Client: My target is an N-acetylglutamate synthase-like GNAT family acetyltransferase from Pseudoclavibacter helvolus, and my binder is a nanobody of 119 residues.

Target sequence: MPELQTHITVTSLSSLEDAAAFREISEAWISRLFSVTADDRRLLDDPLGEILEPGGDVLLARAESGGVLGCVALLPYGEGVFELAKMGVSPEAQGAGVGRRLVAAAIERAPQLGGRVVFLGSHSTLLPALHLYETAGFTRITREQLPVADYYARADTFMRLELG

Starting nanobody: QVQLVESGGGLVQAGGSLRLSCAASGYTLSTGMTGWYRQAPGKERELVAGIYSRISLTYYADSVKGRFTISRDNAKNTVYLQMNSLKPEDTAVYYCAARTRSFRGKIYWGQGTQVTVSS

In silico complex, binder last:
């Protein structure tokens, strides 16, 4: 595996320094597709209060040097429903399997948080991400099958993973 | 109806102390996150200190660590900010905020209290 020569660890967000890294990576991905929404700003400004306190998590992939290579959030909608969101990998770490490591860690983490189902919204033009999710066991669903009433208009592809 | 009422602001000399209070009605502060934010003229509002009830975390911004202490009196449904060794750069409007523990829950804000630190 490519990362046998590079040690990548995945840990939960636990500091303001972690929060700043999460914000920077997430803003870069959102800005490439769309403008940052008010809801996005709220989550990125205080992930401890908006994500962790309600029972979710934010996972950060780190190099041996301590640098953050990527992130993903598990947003806690309640009743065991989680959204896998804010997935991002720094440009310098592309191709090193960071995204795969983050998705695997999120799938392992969600049941520990009481998760029964993880869903996500993505875009049909993001082929590498969609392949990654499919390989990890996510299956396609329609917008009407989402466990939430309103979801970002900019998303056109939806997936779900049952955990138990 | 939820209300957060701050008090304790004012003018103080550098090196001095103030204690801010935030009394809540219509909402129980211990059920979620409670914090103090501040906004200086021309700057963005920033989190100064927070109590995260579920994850059992008390947080301070680097600029105030060792000088400020947040605390909560659940019986009085009141959160406090003890501010010691105040500096002119602490001058700002200080806001109490409370967030429900539910995802995308409401954020309640007080009207703010002015703290001015003179040299």
């Amino acid at each position: 595996m490519p990362e046998l020569q590079t040690h990548i660890t995945v840990t939960s967000l636990s500091s303001l320094e972690d929060a700043a890294a999460f914000r920077e990576i997430s803003e870069a991905w959102i800005s490439r597709l769309f403008s940052v929404t008010a809801d996005d700003r709220r989550l990125l400004d205080d992930p401890l209060g908006e994500i962790l306190e309600p029972g979710g998590d934010v996972l950060l992939a780190r190099a041996e040097s301590g640098g953050v290579l990527g992130c993903v959030a598990l947003l806690p909608y309640g009743e065991g429903v989680f959204e896998l969101a804010k997935m991002g990998v720094s440009p310098e770490a592309q191709g090193a399997g960071v995204g795969r490591r983050l998705v695997a860690a999120a799938i392992e983490r969600a049941p520990q948080l009481g998760g029964r189902v993880v869903f996500l919204g993505s875009h049909s033009t993001l082929l590498p991400a969609l392949h990654l999710y499919e390989t990890a066991g996510f299956t396609r669903i329609t917008r009407e099958q989402l466990p939430v009433a309103d979801y970002y208009a900019r998303a056109d592809t939806f997936m779900r993973l049952e955990l138990g | 109806q939820v209300q957060l009422v701050e008090s304790g602001g004012g003018l103080v000399q550098a090196g001095g102390s103030l204690r801010l209070s935030c009394a809540a009605s219509g909402y129980t502060l211990s059920t979620g996150m409670t914090g103090w934010y501040r906004q200086a003229p021309g700057k963005e509002r920033e989190l100064v200190a927070g109590i995260y009830s579920r994850i059992s975390l008390t947080y301070y911004a680097d600029s105030v660590k060792g000088r400020f202490t947040i605390s909560r009196d659940n019986a009085k449904n009141t959160v406090y900010l003890q501010m010691n060794s105040l500096k002119p750069e602490d001058t700002a409007v200080y806001y109490c905020a409370a967030r429900t523990r539910s995802f995308r829950g409401k954020i309640y804000w007080g009207q703010g209290t002015q703290v001015t630190v003179s040299s």

What is the site like?

Consultant: It centres on a helix and adjoining loops, where the target's acidic D46, E50 and E53 lie among hydrophobic L48 and L52. Target L16, R42 and a strand carrying P76 and Y77 extend the surface. Numbering runs sequentially along each chain, without an antibody scheme. Every structure and binding effect here is computed, not measured.

Client: Does the first candidate, Y to R at position 59, hurt predicted binding?

Consultant: No, predicted binding is essentially unchanged, so the starting design stays. Both side chains at this CDR2 position rest against target L16, suggesting that arginine's long stem can stand in for the ring.

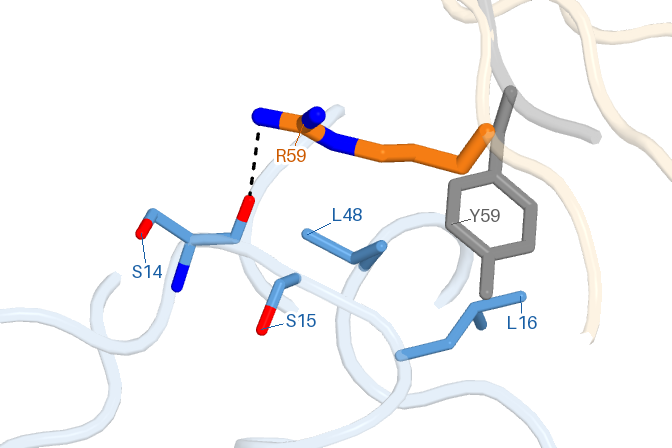
Y to R at position 59, with the old side chain gray, the new one orange and target S14, S15, L16 and L48 blue. Only one of the repeated predictions is pictured each time, with dashes for its possible hydrogen bonds; the text counts only contacts that most of the models share.

Client: Could Y to L at position 52 boost modelled binding?

Consultant: No, it likely reduces it. The binder's Y52, in CDR2, hydrogen bonds to target D46 and lies against D46, L48, G49 and E53. The variant has no reliable pose, but leucine cannot make that bond, which may explain the loss.

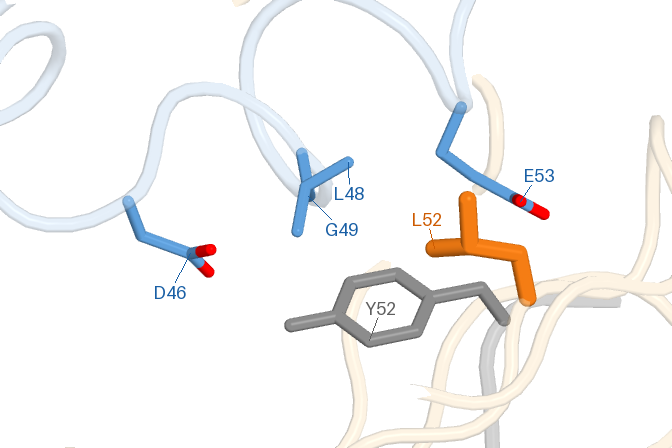
Y to L at position 52, beside target D46, L48, G49 and E53.

Client: Is predicted binding diminished by Y to L at position 59 with G to Q at position 105?

Consultant: Yes, it is predicted to weaken. Binder Y59 touches target L16, and the backbone of G105, in CDR3, hydrogen bonds to target R42. The new contacts are uncertain. Glutamine might disturb that backbone, but either substitution could be responsible.

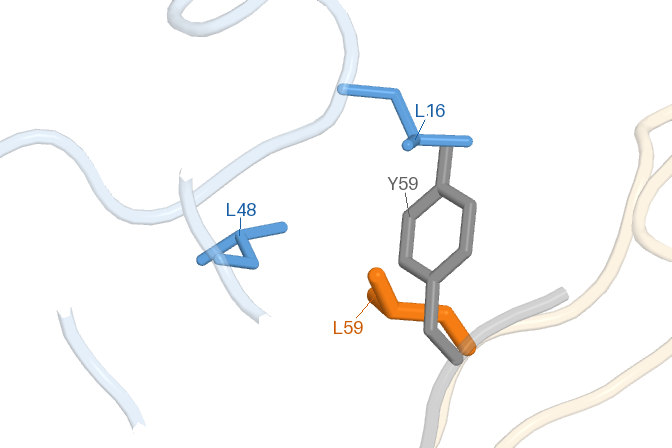
Y to L at position 59, near target L16 and L48.

Client: Does R to Y at position 99 with G to L at position 105 outperform the best design so far?

Consultant: No, it is predicted to bind far worse, with no dependable placement. The binder's R99, in CDR3, forms salt bridges with target D46 and E50. Tyrosine removes that charge while leucine adds bulk near target R42, and both may contribute.

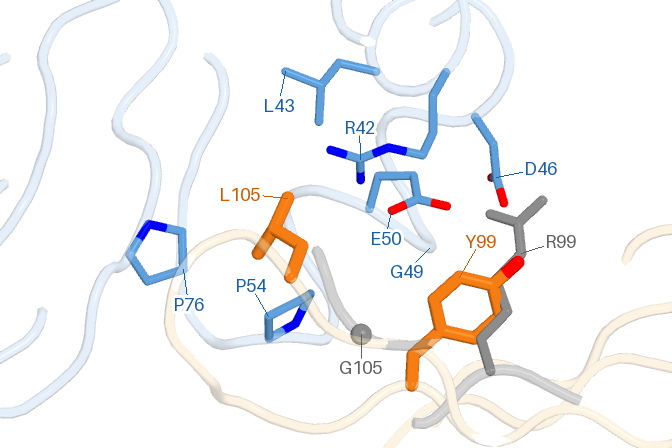
R to Y at position 99 and G to L at position 105, with target residues including R42, D46 and E50.

Client: Evaluate Y to K at position 52 together with Y to A at position 59.

Consultant: Predicted affinity falls sharply. The binder gives up the ring bonded to target D46 and the ring against target L16. Where lysine ends up is unclear, but a positive charge near an acidic patch seems insufficient compensation.

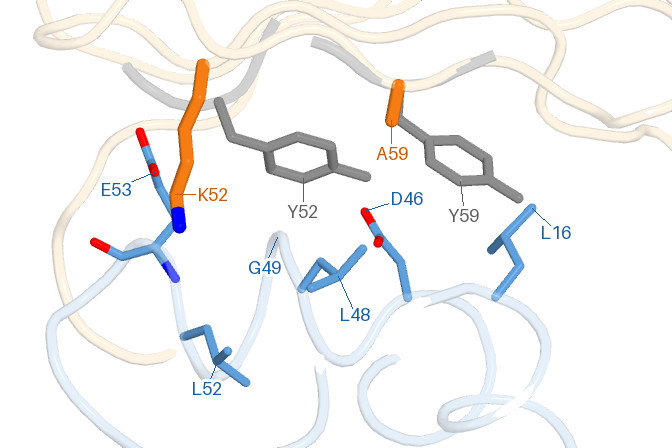
Y to K at position 52 and Y to A at position 59, laid onto the earlier pose near target L16, D46 and E53.

Client: Does I to P at position 107 hurt?

Consultant: Yes, it hurts predicted binding. Isoleucine at this CDR3 position leans on target R42, whereas proline keeps no lasting contact. Proline may also restrict the backbone near binder G105.

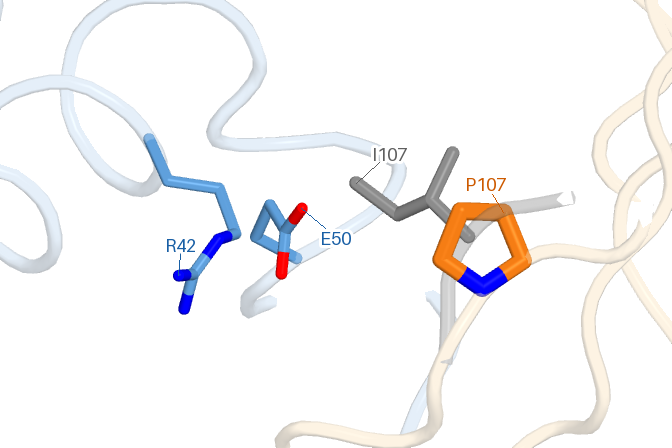
I to P at position 107, with target R42 and E50.

Client: Could S to A at position 102 give a boost?

Consultant: No, modelled binding likely stays level, and the substitution is not kept. Either residue at this CDR3 position only grazes target P54, so the hydroxyl appears to matter little.

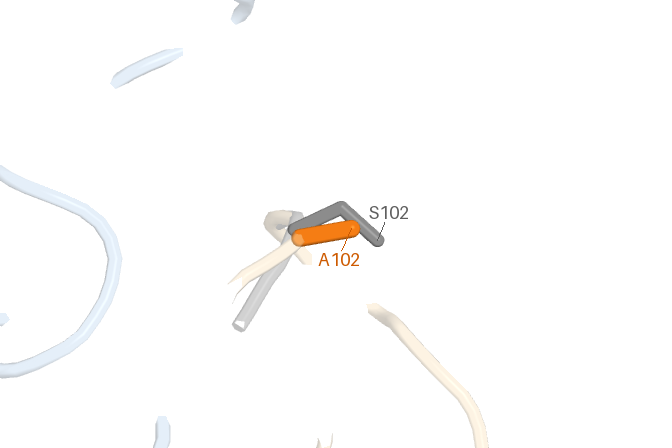
S to A at position 102, with no target residue close enough to draw.

Client: Is expected binding diminished by I to K at position 55 with I to E at position 107?

Consultant: Yes, it is expected to drop. Binder I55, in CDR2, nestles against target L48 and L52, and binder I107 against target R42. Glutamate could in principle pair with that arginine, but no trustworthy pose shows it. Trading hydrophobic contact for charge is a plausible cost.

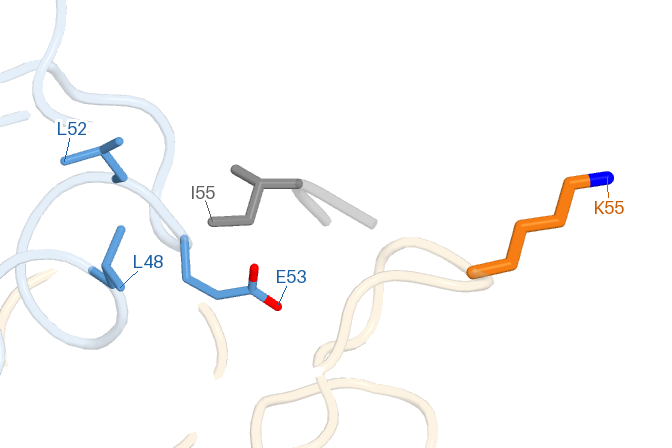
I to K at position 55, laid onto the earlier pose beside target L48, L52 and E53.

Client: Does the candidate with Y to D at position 52 outperform the best design so far?

Consultant: No, its predicted binding is much poorer. Its placement is unresolved, but aspartate removes the ring and would put a negative charge near target D46 and E53, probably repelling them.

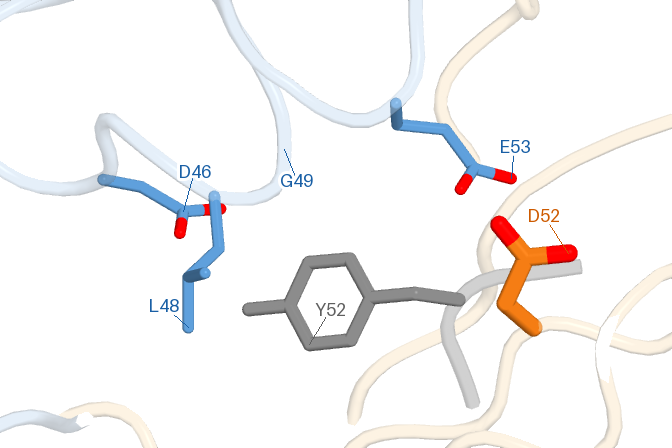
Y to D at position 52, laid onto the earlier pose among target D46, L48, G49 and E53.

Client: What is the effect of G to H at position 32 with R to M at position 99?

Consultant: Computed affinity decreases greatly, and no clear pose emerges. Methionine cannot keep the salt bridges to target D46 and E50. Binder G32, in CDR1, only brushes target E53, but histidine might crowd that space, so the cause remains open.

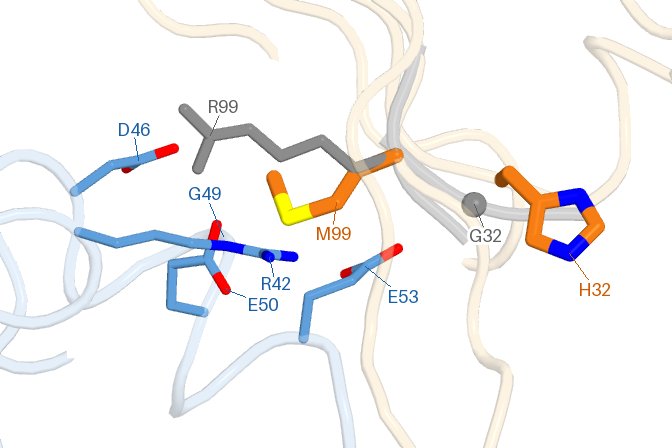
G to H at position 32 and R to M at position 99, laid onto the earlier pose near target D46, E50 and E53.

Client: Does I to A at position 55 with F to Y at position 103 hurt?

Consultant: Yes, predicted binding suffers. Alanine offers less surface to target L48 and L52. Binder F103, in CDR3, sits against target L43, L75, P76 and Y77, a largely hydrophobic patch where a hydroxyl may fit poorly. The new contacts are unknown, and neither substitution is tested alone.

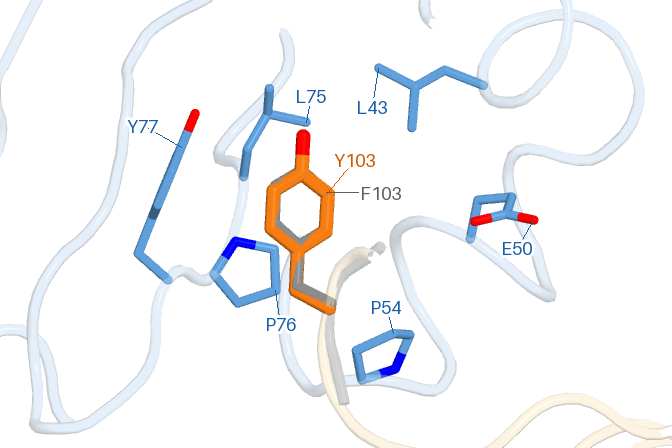
F to Y at position 103, with target residues including L43, L75, P76 and Y77.

Client: Could G to Y at position 105 with I to Q at position 107 strengthen modelled binding?

Consultant: No, modelled binding is likely far weaker. Both original residues engage target R42, through backbone and side chain respectively. A bulky ring and a polar neighbour could upset that arrangement, though the pose is too uncertain to tell.

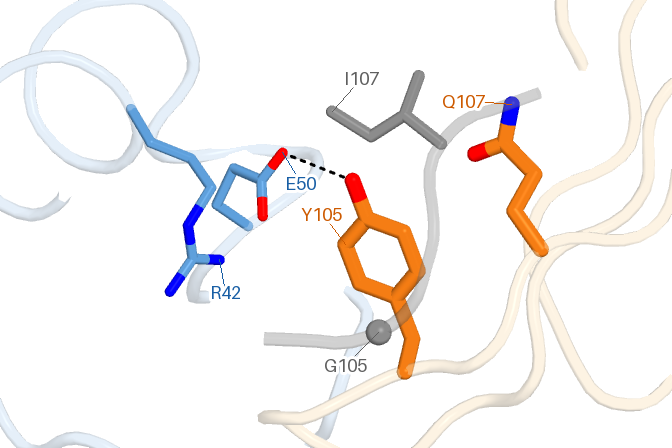
G to Y at position 105 and I to Q at position 107, near target R42 and E50.

Client: Is predicted binding diminished by Y to W at position 52?

Consultant: Yes, the predicted loss is large, with no settled pose. An aromatic ring alone is apparently not enough. Tryptophan is bigger and lacks the hydroxyl, so it may fit badly between target D46, L48, G49 and E53.

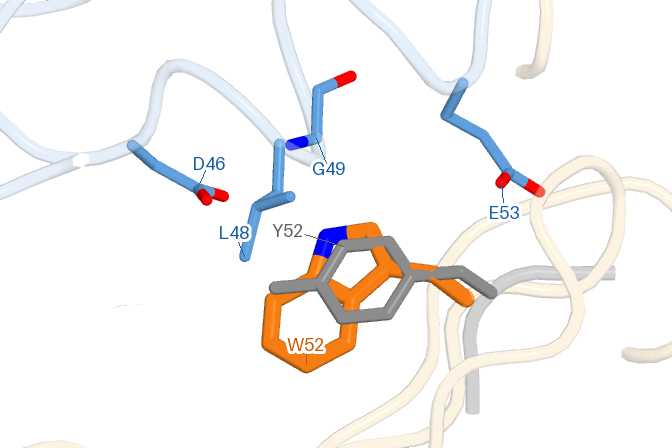
Y to W at position 52, beside target D46, L48, G49 and E53.

Client: Does R to S at position 101 with K to P at position 106 outperform the best design so far?

Consultant: Yes, it is predicted to bind better, and both CDR3 substitutions carry forward. Binder R101 only skims target E53 and P54, whereas serine settles against E53. Neither residue at position 106 holds a target contact, though proline might stiffen the loop. The credit cannot be divided.

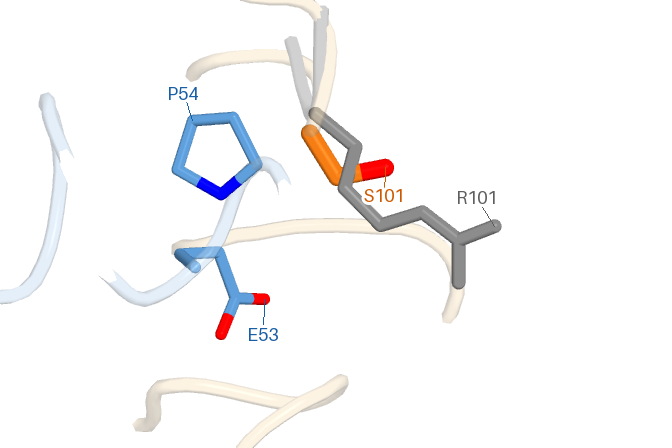
R to S at position 101, with target E53 and P54.

Client: On that design, evaluate R to K at position 99.

Consultant: Predicted affinity increases, making this the best design so far. Arginine bridges to target D46 and E50 but also sits near the positive target R42. Lysine keeps the bridges without that close approach, probably easing repulsion. Binder L57 also regains its starting contact with target L48.

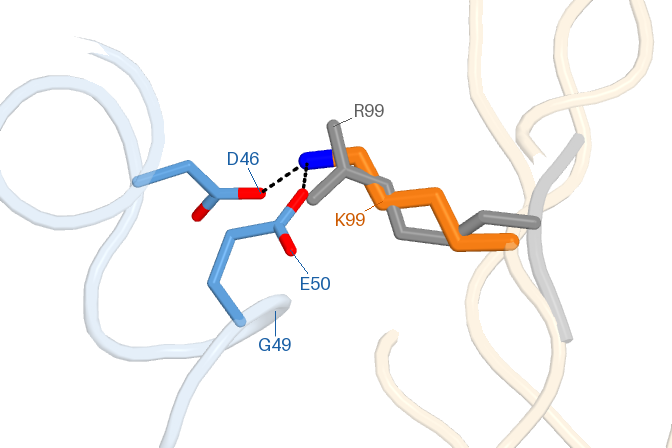
R to K at position 99, beside target D46, G49 and E50.

Client: Does T to I at position 58 with F to P at position 103 hurt?

Consultant: Yes, it lowers predicted binding, so the pair is dropped. Proline keeps target P76 and Y77, loses L43 and L75, and picks up P54. Binder position 58, in CDR2, has no stable target contact either way, so contacts cannot explain any part it plays.

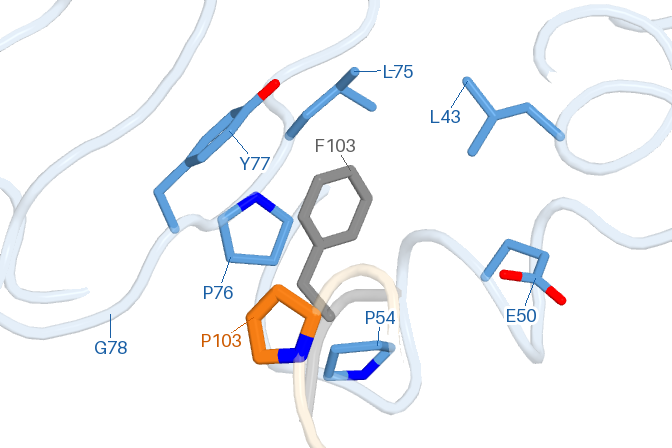
F to P at position 103, with target residues including L43, P54, L75, P76 and Y77.

Client: Could L to M at position 57 with F to P at position 103 boost modelled binding?

Consultant: Yes, it likely does, and both are kept. In CDR2, leucine touches only target L48, while methionine also reaches S15 and L16. Proline again meets target P54, P76 and Y77. Elsewhere, binder framework L47 gains contact with target D46, binder R104 with target Y77, and binder R54 adds a hydrogen bond to the target's E53 backbone.

Since the previous candidate shares this proline, the difference points to methionine helping, isoleucine at 58 hurting, or both. Proline's own effect is unknown.

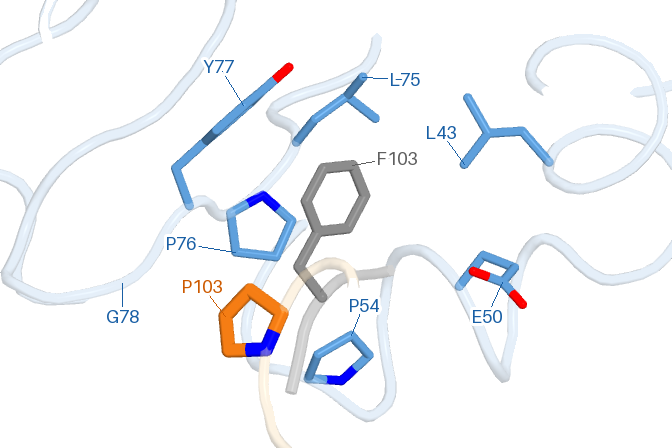
F to P at position 103, near target residues including P54, P76 and Y77.

Client: Which design is best overall?

Consultant: That last candidate: QVQLVESGGGLVQAGGSLRLSCAASGYTLSTGMTGWYRQAPGKERELVAGIYSRISMTYYADSVKGRFTISRDNAKNTVYLQMNSLKPEDTAVYYCAAKTSSPRGPIYWGQGTQVTVSS

It carries L to M at position 57, R to K at position 99, R to S at position 101, F to P at position 103 and K to P at position 106. It is predicted to bind far better than the start, with a confidently modelled interface.

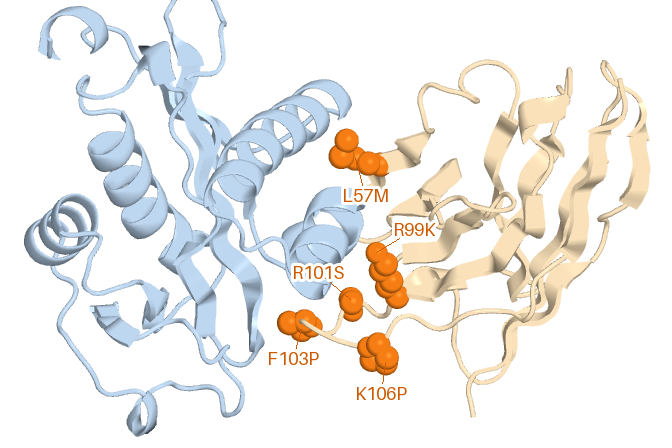
The final complex, with the target pale blue, the binder pale orange and side chains that differ from the start as orange spheres.

Client: What does this target want from a binder?

Consultant: The predictions favor tyrosine at binder position 52, bonded to target D46, and a positive residue at 99, preferably lysine, pairing with target D46 and E50 while avoiding R42. The binder's backbone from 53 to 55 holds target E53. Around these, they favor hydrophobic side chains: binder I55 and M57 on the target's leucines, and I107 on target R42. Binder position 59 tolerates arginine and 102 alanine, while S101, P103 and P106 are supported only in combination.

They argue against leucine, aspartate or tryptophan at binder position 52 and proline at 107. Removing the charge at 99 or enlarging G105 also looks unfavorable, though that evidence comes only from paired substitutions.